Sequence changes in a minibinder against (S)-ureidoglycine aminohydrolase cupin domain-containing protein

Target sequence: MADQEEPNPSREPNLHDIKVERRPPDSRLSELGVRSWPKWGCSPGKFPLKFEAQQTCYLLKGKVRAYAKGVSSSDEYVEFGAGDLVVIPKGLSCTWDVSSPVDKHYKFD

Starting binder sequence: MEKKIFKSFEEFKRFLKEVFEEGKIAVFVSPGGQRLTLLPDEVDIDDDEDLRIYYEIIEKNDEYEEIEEQ

The two are predicted to dock like this:
Amino acid sequence: MADQEEPNPSREPNLHDIKVERRPPDSRLSELGVRSWPKWGCSPGKFPLKFEAQQTCYLLKGKVRAYAKGVSSSDEYVEFGAGDLVVIPKGLSCTWDVSSPVDKHYKFD
Amino acid sequence: MEKKIFKSFEEFKRFLKEVFEEGKIAVFVSPGGQRLTLLPDEVDIDDDEDLRIYYEIIEKNDEYEEIEEQ
């Protein structure tokens, strides 16, 4: 029987490995130190992103649909926006479709 | 100190054209490894609206660095 928790260090991450915690309480944001993380932002648009390290980010503003690499319109996406804490796995390639301007704090690992 | 990779959108566009004409891809990376990767078969070099989106992302976010990929 194959191990249910066997190591998988070389498996390609996929879209559904993105974790979205919607509107965490302020105490959790303070514990994480979100306000001290560097900032990133963008205008609406579609563009590719790859994450060489795991990124945890908190969106102050925005609305994003993340699609699999090379896909910019399908029924399969992960959506997140203002007030969400998002964990993006190491190695993920995706297309971000931004419908509202993004302003986020982020950190790696 | 100025942190822009390109002095103008036109400089960015010329750079991207040259990279694509050489059969290469253009990669811009933030310090933590968030990459904006522009591929010649996915980017319409004549679509200035999209190109300005890429340019603004690079210009707006401090510490993006251009790196050359095969």

The target was an (S)-ureidoglycine aminohydrolase cupin domain-containing protein from Euphyllophyta, possibly a single domain of it, and the binder was 70 residues long. The site lay mostly on target strands, where the nonpolar Trp40, Cys42, Phe47, Pro48, Leu49 and Phe51 were accompanied by the polar Glu52, Gln55 and Lys104. All structures and outcomes here are predictions, with no binding measurements behind them.

In the starting design, the binder's second strand formed backbone hydrogen bonds with target Lys50 and Glu52 and placed its Gln34 against target Trp40. The binder's second helix covered target Gly41, Cys42 and Phe47. Each mutant was built from and compared with the current lead, initially the starting design, and its changes were kept only if it ranked higher.

The first mutant combined Q34Y, L36I and I53T and ranked far lower. Binder Gln34 had rested against target Trp40, Leu49 and Phe51 while hydrogen bonding to Gln55 and Lys104. Binder Leu36 had lain on target Pro48, and binder Ile53 had grazed the surface around target Phe47. The mutant could not be placed reliably. A bulky tyrosine may not fit where glutamine did, although the three changes were not separated.

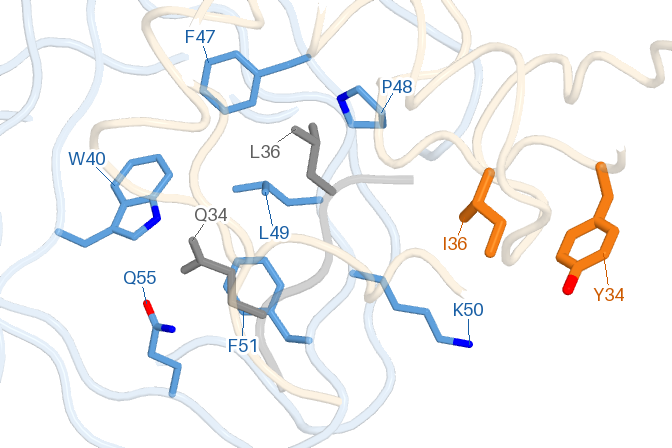
Q34Y and L36I are overlaid on the earlier pose near target Trp40, Pro48, Phe51 and Gln55, with old side chains gray, new ones orange and target residues blue. Each close-up shows one of several predicted models, with close polar atoms joined by dashes; only those that persist from model to model count as bonds in the text.

Y54F, in the second helix, was predicted to be beneficial, and this mutant became the current lead. Binder Tyr54 had contacted target Phe47, whereas Phe54 reached Pro48 as well. Removing the hydroxyl probably suited the ring to this nonpolar patch. Contacts also moved elsewhere: the backbone bonds to target Lys50 and Glu52 were lost, binder Gly32 gained one to target Tyr106, and binder Gln34 exchanged target Phe51 for Tyr106.

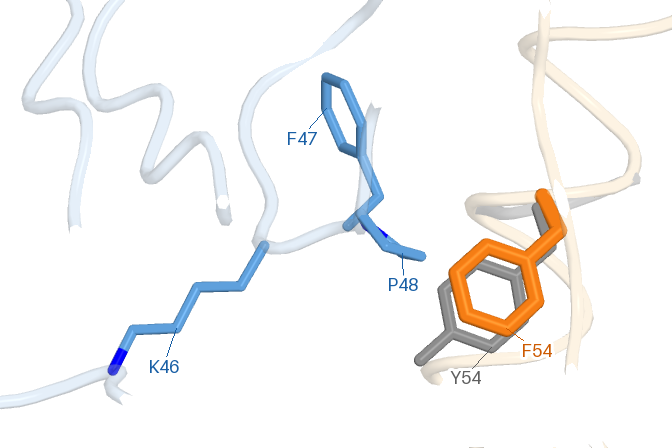
Y54F is shown with target Lys46, Phe47 and Pro48.

The Q34E mutant ranked far below the current lead. Binder Gln34 had sat against target Trp40 and Tyr106 and bonded to Gln55 and Lys104, but the glutamate version had no dependable pose. Glutamate has nearly the same shape, yet it cannot donate a hydrogen bond, and its charge may be costly to bury among aromatic rings.

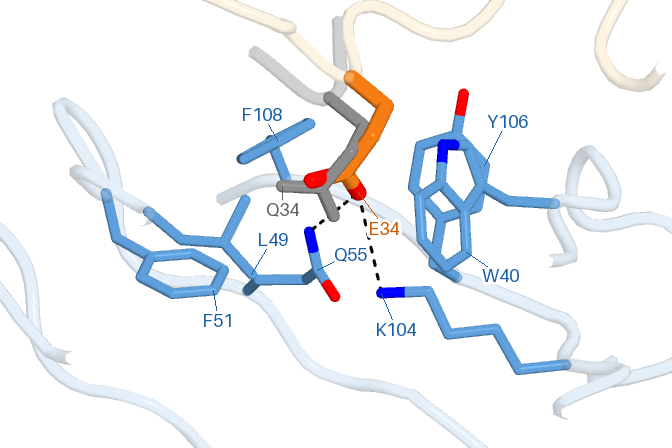
Q34E is shown among target Trp40, Gln55, Lys104 and Tyr106.

E42R, in a binder loop, was predicted to be strongly deleterious. Binder Glu42 had made only glancing contact with target Pro48 and Lys69, and the mutant's placement was uncertain. Reversing the charge could have turned attraction to Lys69 into repulsion, although such light contacts do not fully explain so large an effect.

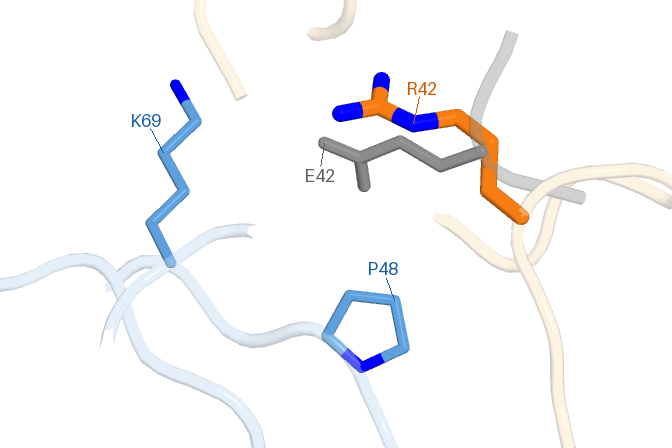
E42R is shown beside target Pro48 and Lys69.

A mutant carrying L38E, F54L and N61E ranked far lower. Binder Leu38 had brushed target Pro48, binder Phe54 had covered target Phe47 and Pro48, and binder Asn61 had leaned on target Trp40 while hydrogen bonding to the Gly41 backbone. No reliable complex emerged. Losing the aromatic ring, losing the amide or adding charges beside nonpolar surface could each have contributed.

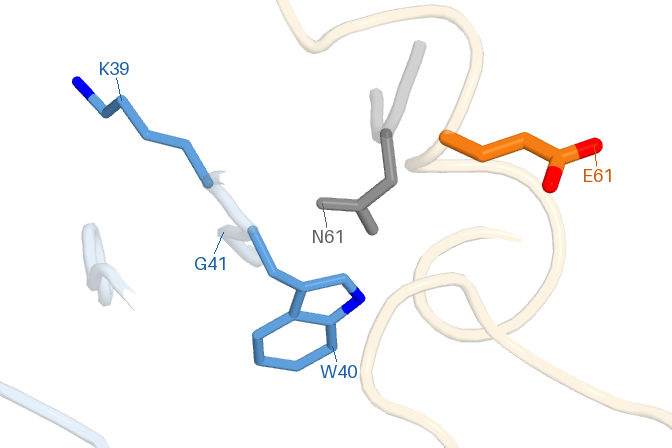
N61E is shown with target Lys39, Trp40 and Gly41.

Together, L36A and L38I in the second strand were predicted to be strongly deleterious. Both binder leucines had lightly touched target Pro48, with Leu36 also near target Leu49, and the mutant could not be positioned with confidence. These contacts explain little, but shortening one side chain and rebranching the other may have disturbed the packing that supports the strand.

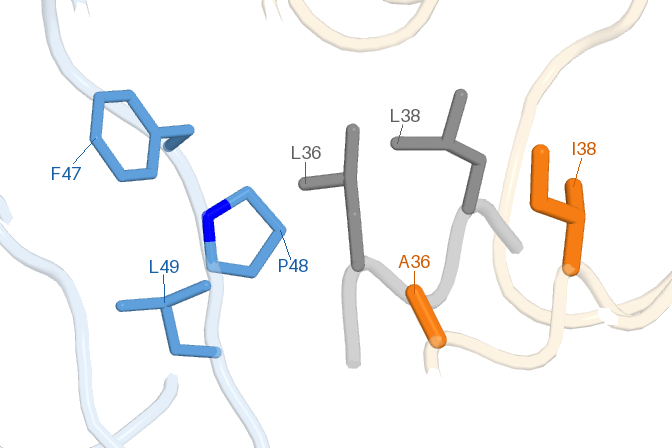
L36A and L38I are shown near target Phe47, Pro48 and Leu49.

With I53S, the binder ranked lower. Its Ile53, in the second helix, had skimmed the target from Pro44 through Phe47, while Ser53 settled against Phe47 alone. A small polar side chain probably covered this stretch less well than isoleucine did.

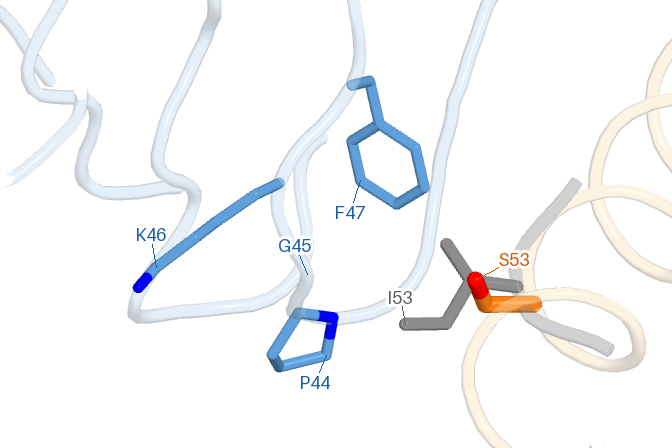
I53S is shown with target Pro44, Gly45, Lys46 and Phe47.

The pairing of P31E and K60E was predicted to be deleterious. Binder Pro31 had just reached target Tyr106, and Glu31 made no persistent contact. Binder Lys60 had lain against target Gly41 and Cys42, whereas Glu60 only grazed these and Ser43. Lysine's longer hydrocarbon stem may pack better there, but losing a loop-stiffening proline could also have mattered.

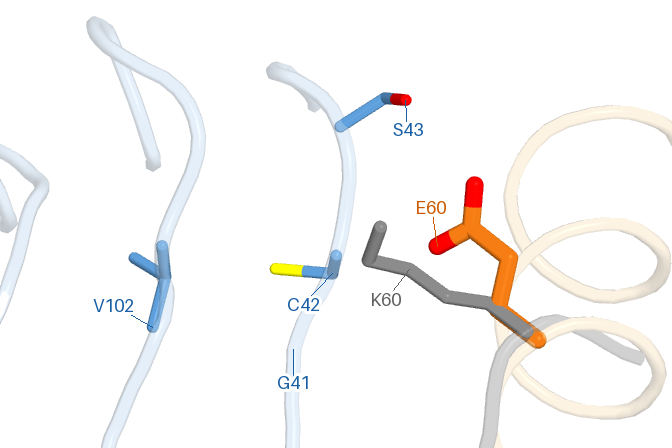
K60E is shown near target Gly41, Cys42, Ser43 and Val102.

Combining Q34E, R35E and E63D gave a mutant that ranked lower. Binder Glu34 contacted target Trp40, Phe51 and Phe108 and formed a salt bridge with Lys104, but lacked glutamine's bond to Gln55. Binder Glu35 gained a backbone bond to target Lys50, while replacing arginine's salt bridge to target Glu52 with a close approach of like charges. Binder Asp63 made a faint new contact with target Tyr106. Unlike Q34E alone, this combination retained a pose, though its new contacts apparently did not offset the costs.

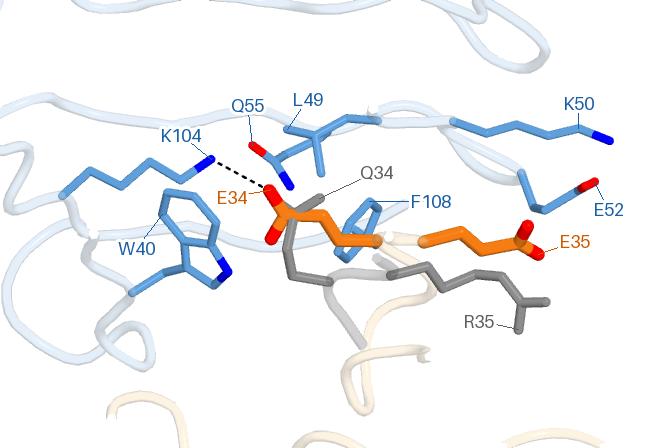
Q34E and R35E are shown with target Trp40, Lys50, Glu52, Gln55 and Lys104.

The mutant with T37A and E56H ranked far lower. Binder Thr37 had only marginal contact with target Pro48, as did binder Glu56 with target Ser43, and no trustworthy pose was obtained after the changes. Alanine favors strands less than threonine does, but the contacts themselves did not account for the drop.

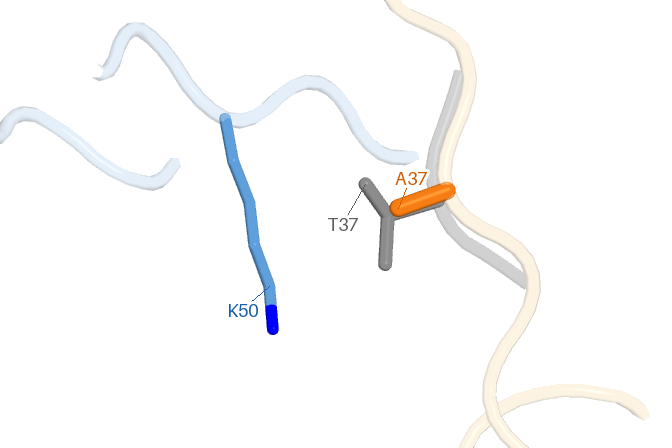
T37A is shown beside target Lys50.

R35D was predicted to be neutral, so the current lead was retained. Binder Arg35 had formed a salt bridge with target Glu52, whereas Asp35 put a like charge beside it. However, the backbone bonds to target Lys50 and Glu52 returned as contacts with Tyr106 were lost. Better strand pairing may have balanced the poorer electrostatics, and the salt bridge appeared dispensable.

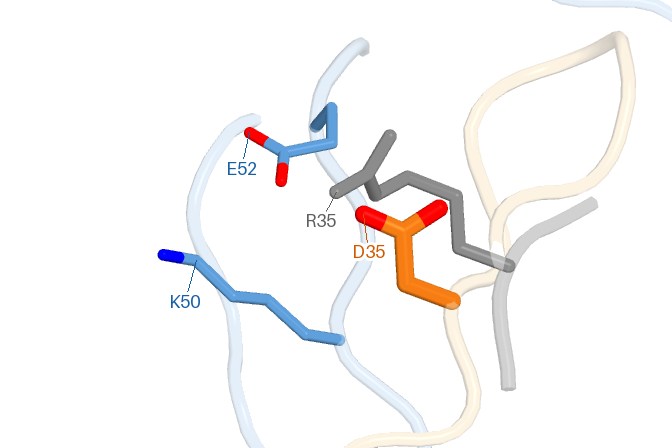
R35D is shown with target Lys50 and Glu52.

Q34E, F54Y and I57L together ranked far lower. The mutant had no reliable placement, leaving the new contacts unknown. It altered the binder amide that had bonded to target Gln55 and Lys104, restored the hydroxyl near target Phe47, and reshaped the side chain lying on target Trp40, Cys42 and Phe47. Glu34 and Tyr54 had each been less favorable in single comparisons, so the result said little about Leu57.

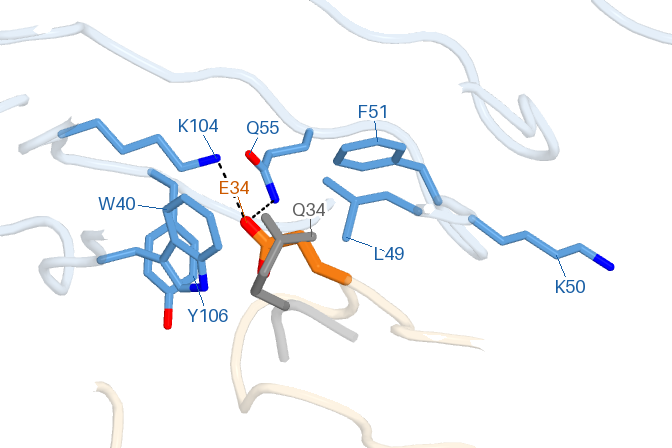
Q34E is shown among target Trp40, Phe51, Gln55, Lys104 and Tyr106.

S30N, in the first strand, was predicted to be deleterious. Binder Ser30 had lightly touched target Trp40 and Tyr106. Asn30 hydrogen bonded to Tyr106, and the backbone bonds to target Lys50 and Glu52 reappeared, but binder Gly32 and Gln34 lost their own Tyr106 contacts. This exchange did not clearly explain the decline, and it showed that a new hydrogen bond need not improve a design.

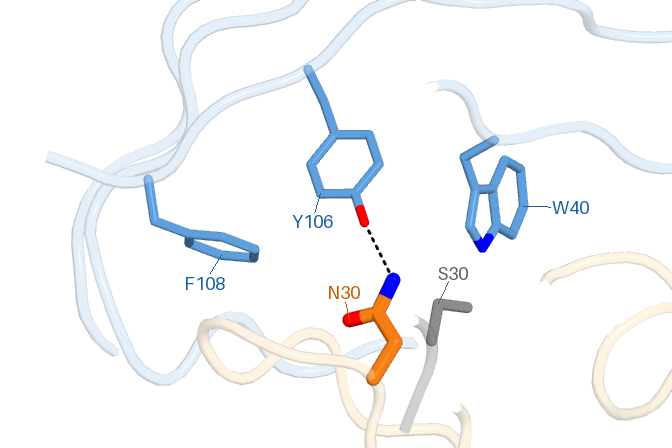
S30N is shown with target Trp40, Tyr106 and Phe108.

The mutant combining R35A, T37V and L39D ranked higher and became the current lead. Binder Ala35 gave up the salt bridge to target Glu52 and bonded through its backbone to target Lys50, while binder Gly33 paired again with target Glu52. Binder Gln34 traded target Tyr106 for Phe51 and Phe108. Binder Val37 brushed target Lys50 as well as Pro48, and position 39 had no lasting target contact before or after. Valine's preference for strands and the absence of a like charge at position 35 may have helped, but no change could be credited individually.

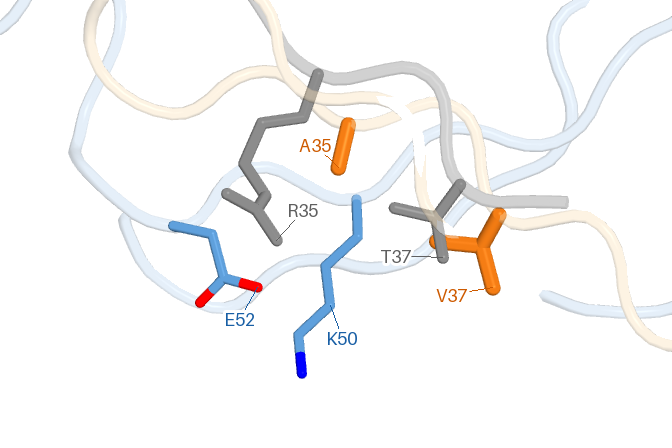
R35A and T37V are shown beside target Lys50 and Glu52.

M1P with I57V was predicted to be beneficial, and both changes entered the current lead. Binder Ile57 had contacted target Cys42 and Phe47, and the smaller Val57 kept both while adding Trp40. Target Leu49 now met binder Leu36 instead of Gln34. Valine may have let the helix seat more closely. Position 1 made no steady target contact in either form, although an indirect contribution from proline could not be excluded.

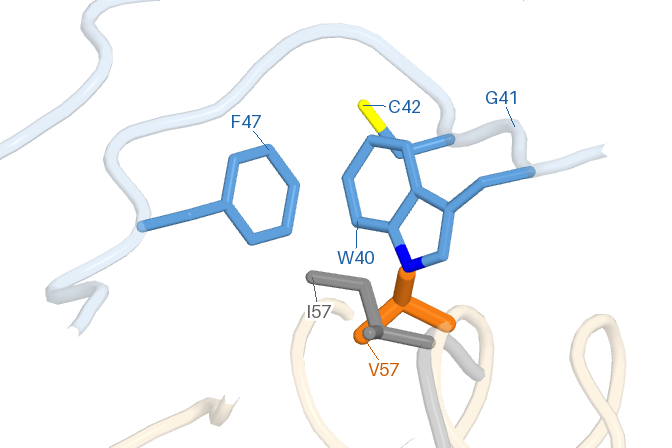
I57V is shown with target Trp40, Gly41, Cys42 and Phe47.

Q34E paired with Y55F ranked lower. Binder Glu34 kept the contacts with target Trp40, Phe51 and Gln55 and formed a salt bridge with Lys104, but lost Phe108. Neither residue at binder position 55 engaged the target consistently. The result fitted a penalty for burying charge at position 34, though Y55F might have acted through the binder's own fold.

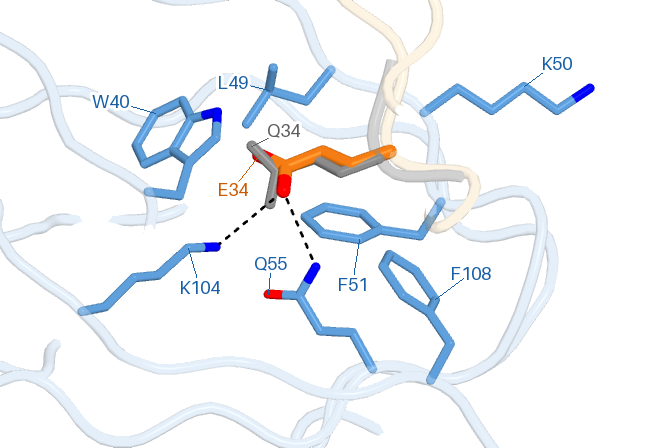
Q34E is shown among target Trp40, Phe51, Gln55, Lys104 and Phe108.

Q34E paired with V57L was predicted to be strongly deleterious. Binder Glu34 retained glutamine's partners, now with a salt bridge to target Lys104, and binder Leu57 still met target Trp40, Cys42 and Phe47. The binder as a whole shifted, however. The larger, differently branched leucine may have displaced the helix and added to the cost of glutamate, since the contact partners alone did not explain the loss.

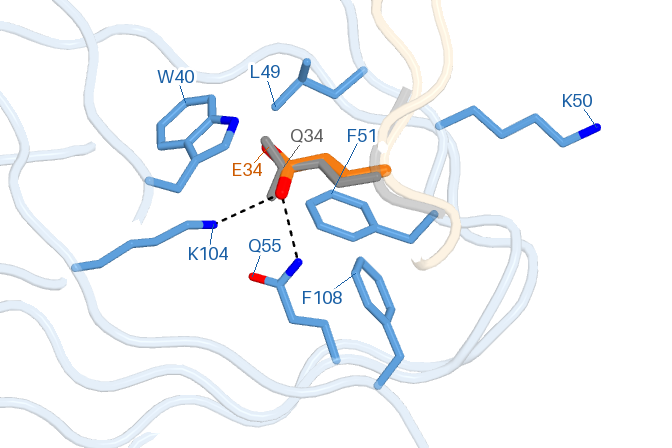
Q34E is shown with target Trp40, Leu49, Phe51, Gln55 and Lys104.

The best design overall carried M1P, R35A, T37V, L39D, Y54F and I57V. It ranked far higher than the starting design, and its interface was predicted with confidence.

Final binder sequence: PEKKIFKSFEEFKRFLKEVFEEGKIAVFVSPGGQALVLDPDEVDIDDDEDLRIFYEVIEKNDEYEEIEEQ

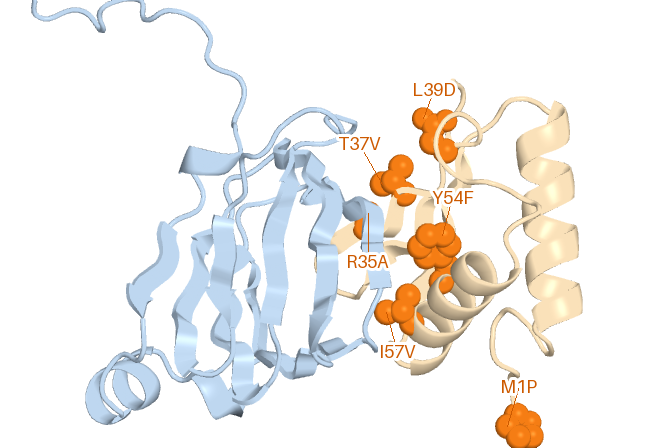
The whole final complex is shown with the target pale blue, the binder pale orange and the side chains that differ from the start as orange spheres.

Taken together, the predictions favored a binder strand paired with the target backbone, with binder Gly33, Ala35 and Val37 bonding to target Glu52, Lys50 and Pro48, respectively. Position 35 did not need a salt bridge. At position 34 they favored glutamine, a neutral amide able to lie against target Trp40, Phe51 and Phe108 while bonding to Gln55 and Lys104. Binder Leu36 added nonpolar cover over target Phe47, Pro48 and Leu49.

On the helix, the predictions favored hydrophobic side chains around target Phe47: isoleucine over serine at 53, phenylalanine over tyrosine at 54, and probably the compact valine at 57. Around this core, the best design kept binder Glu42 opposite target Lys69, binder Glu56 bonded to target Ser43, binder Lys60 on target Gly41, and binder Asn61 against target Trp40 and Gly41.

The clearest changes to avoid were glutamate at 34, which ranked lower in every setting even when it formed a salt bridge, arginine at 42 and asparagine at 30. Tyrosine at 34, leucine at 54 or 57, and replacements of binder Leu36 or Leu38 were also disfavored, but only in combination with other changes, so their individual costs remained uncertain.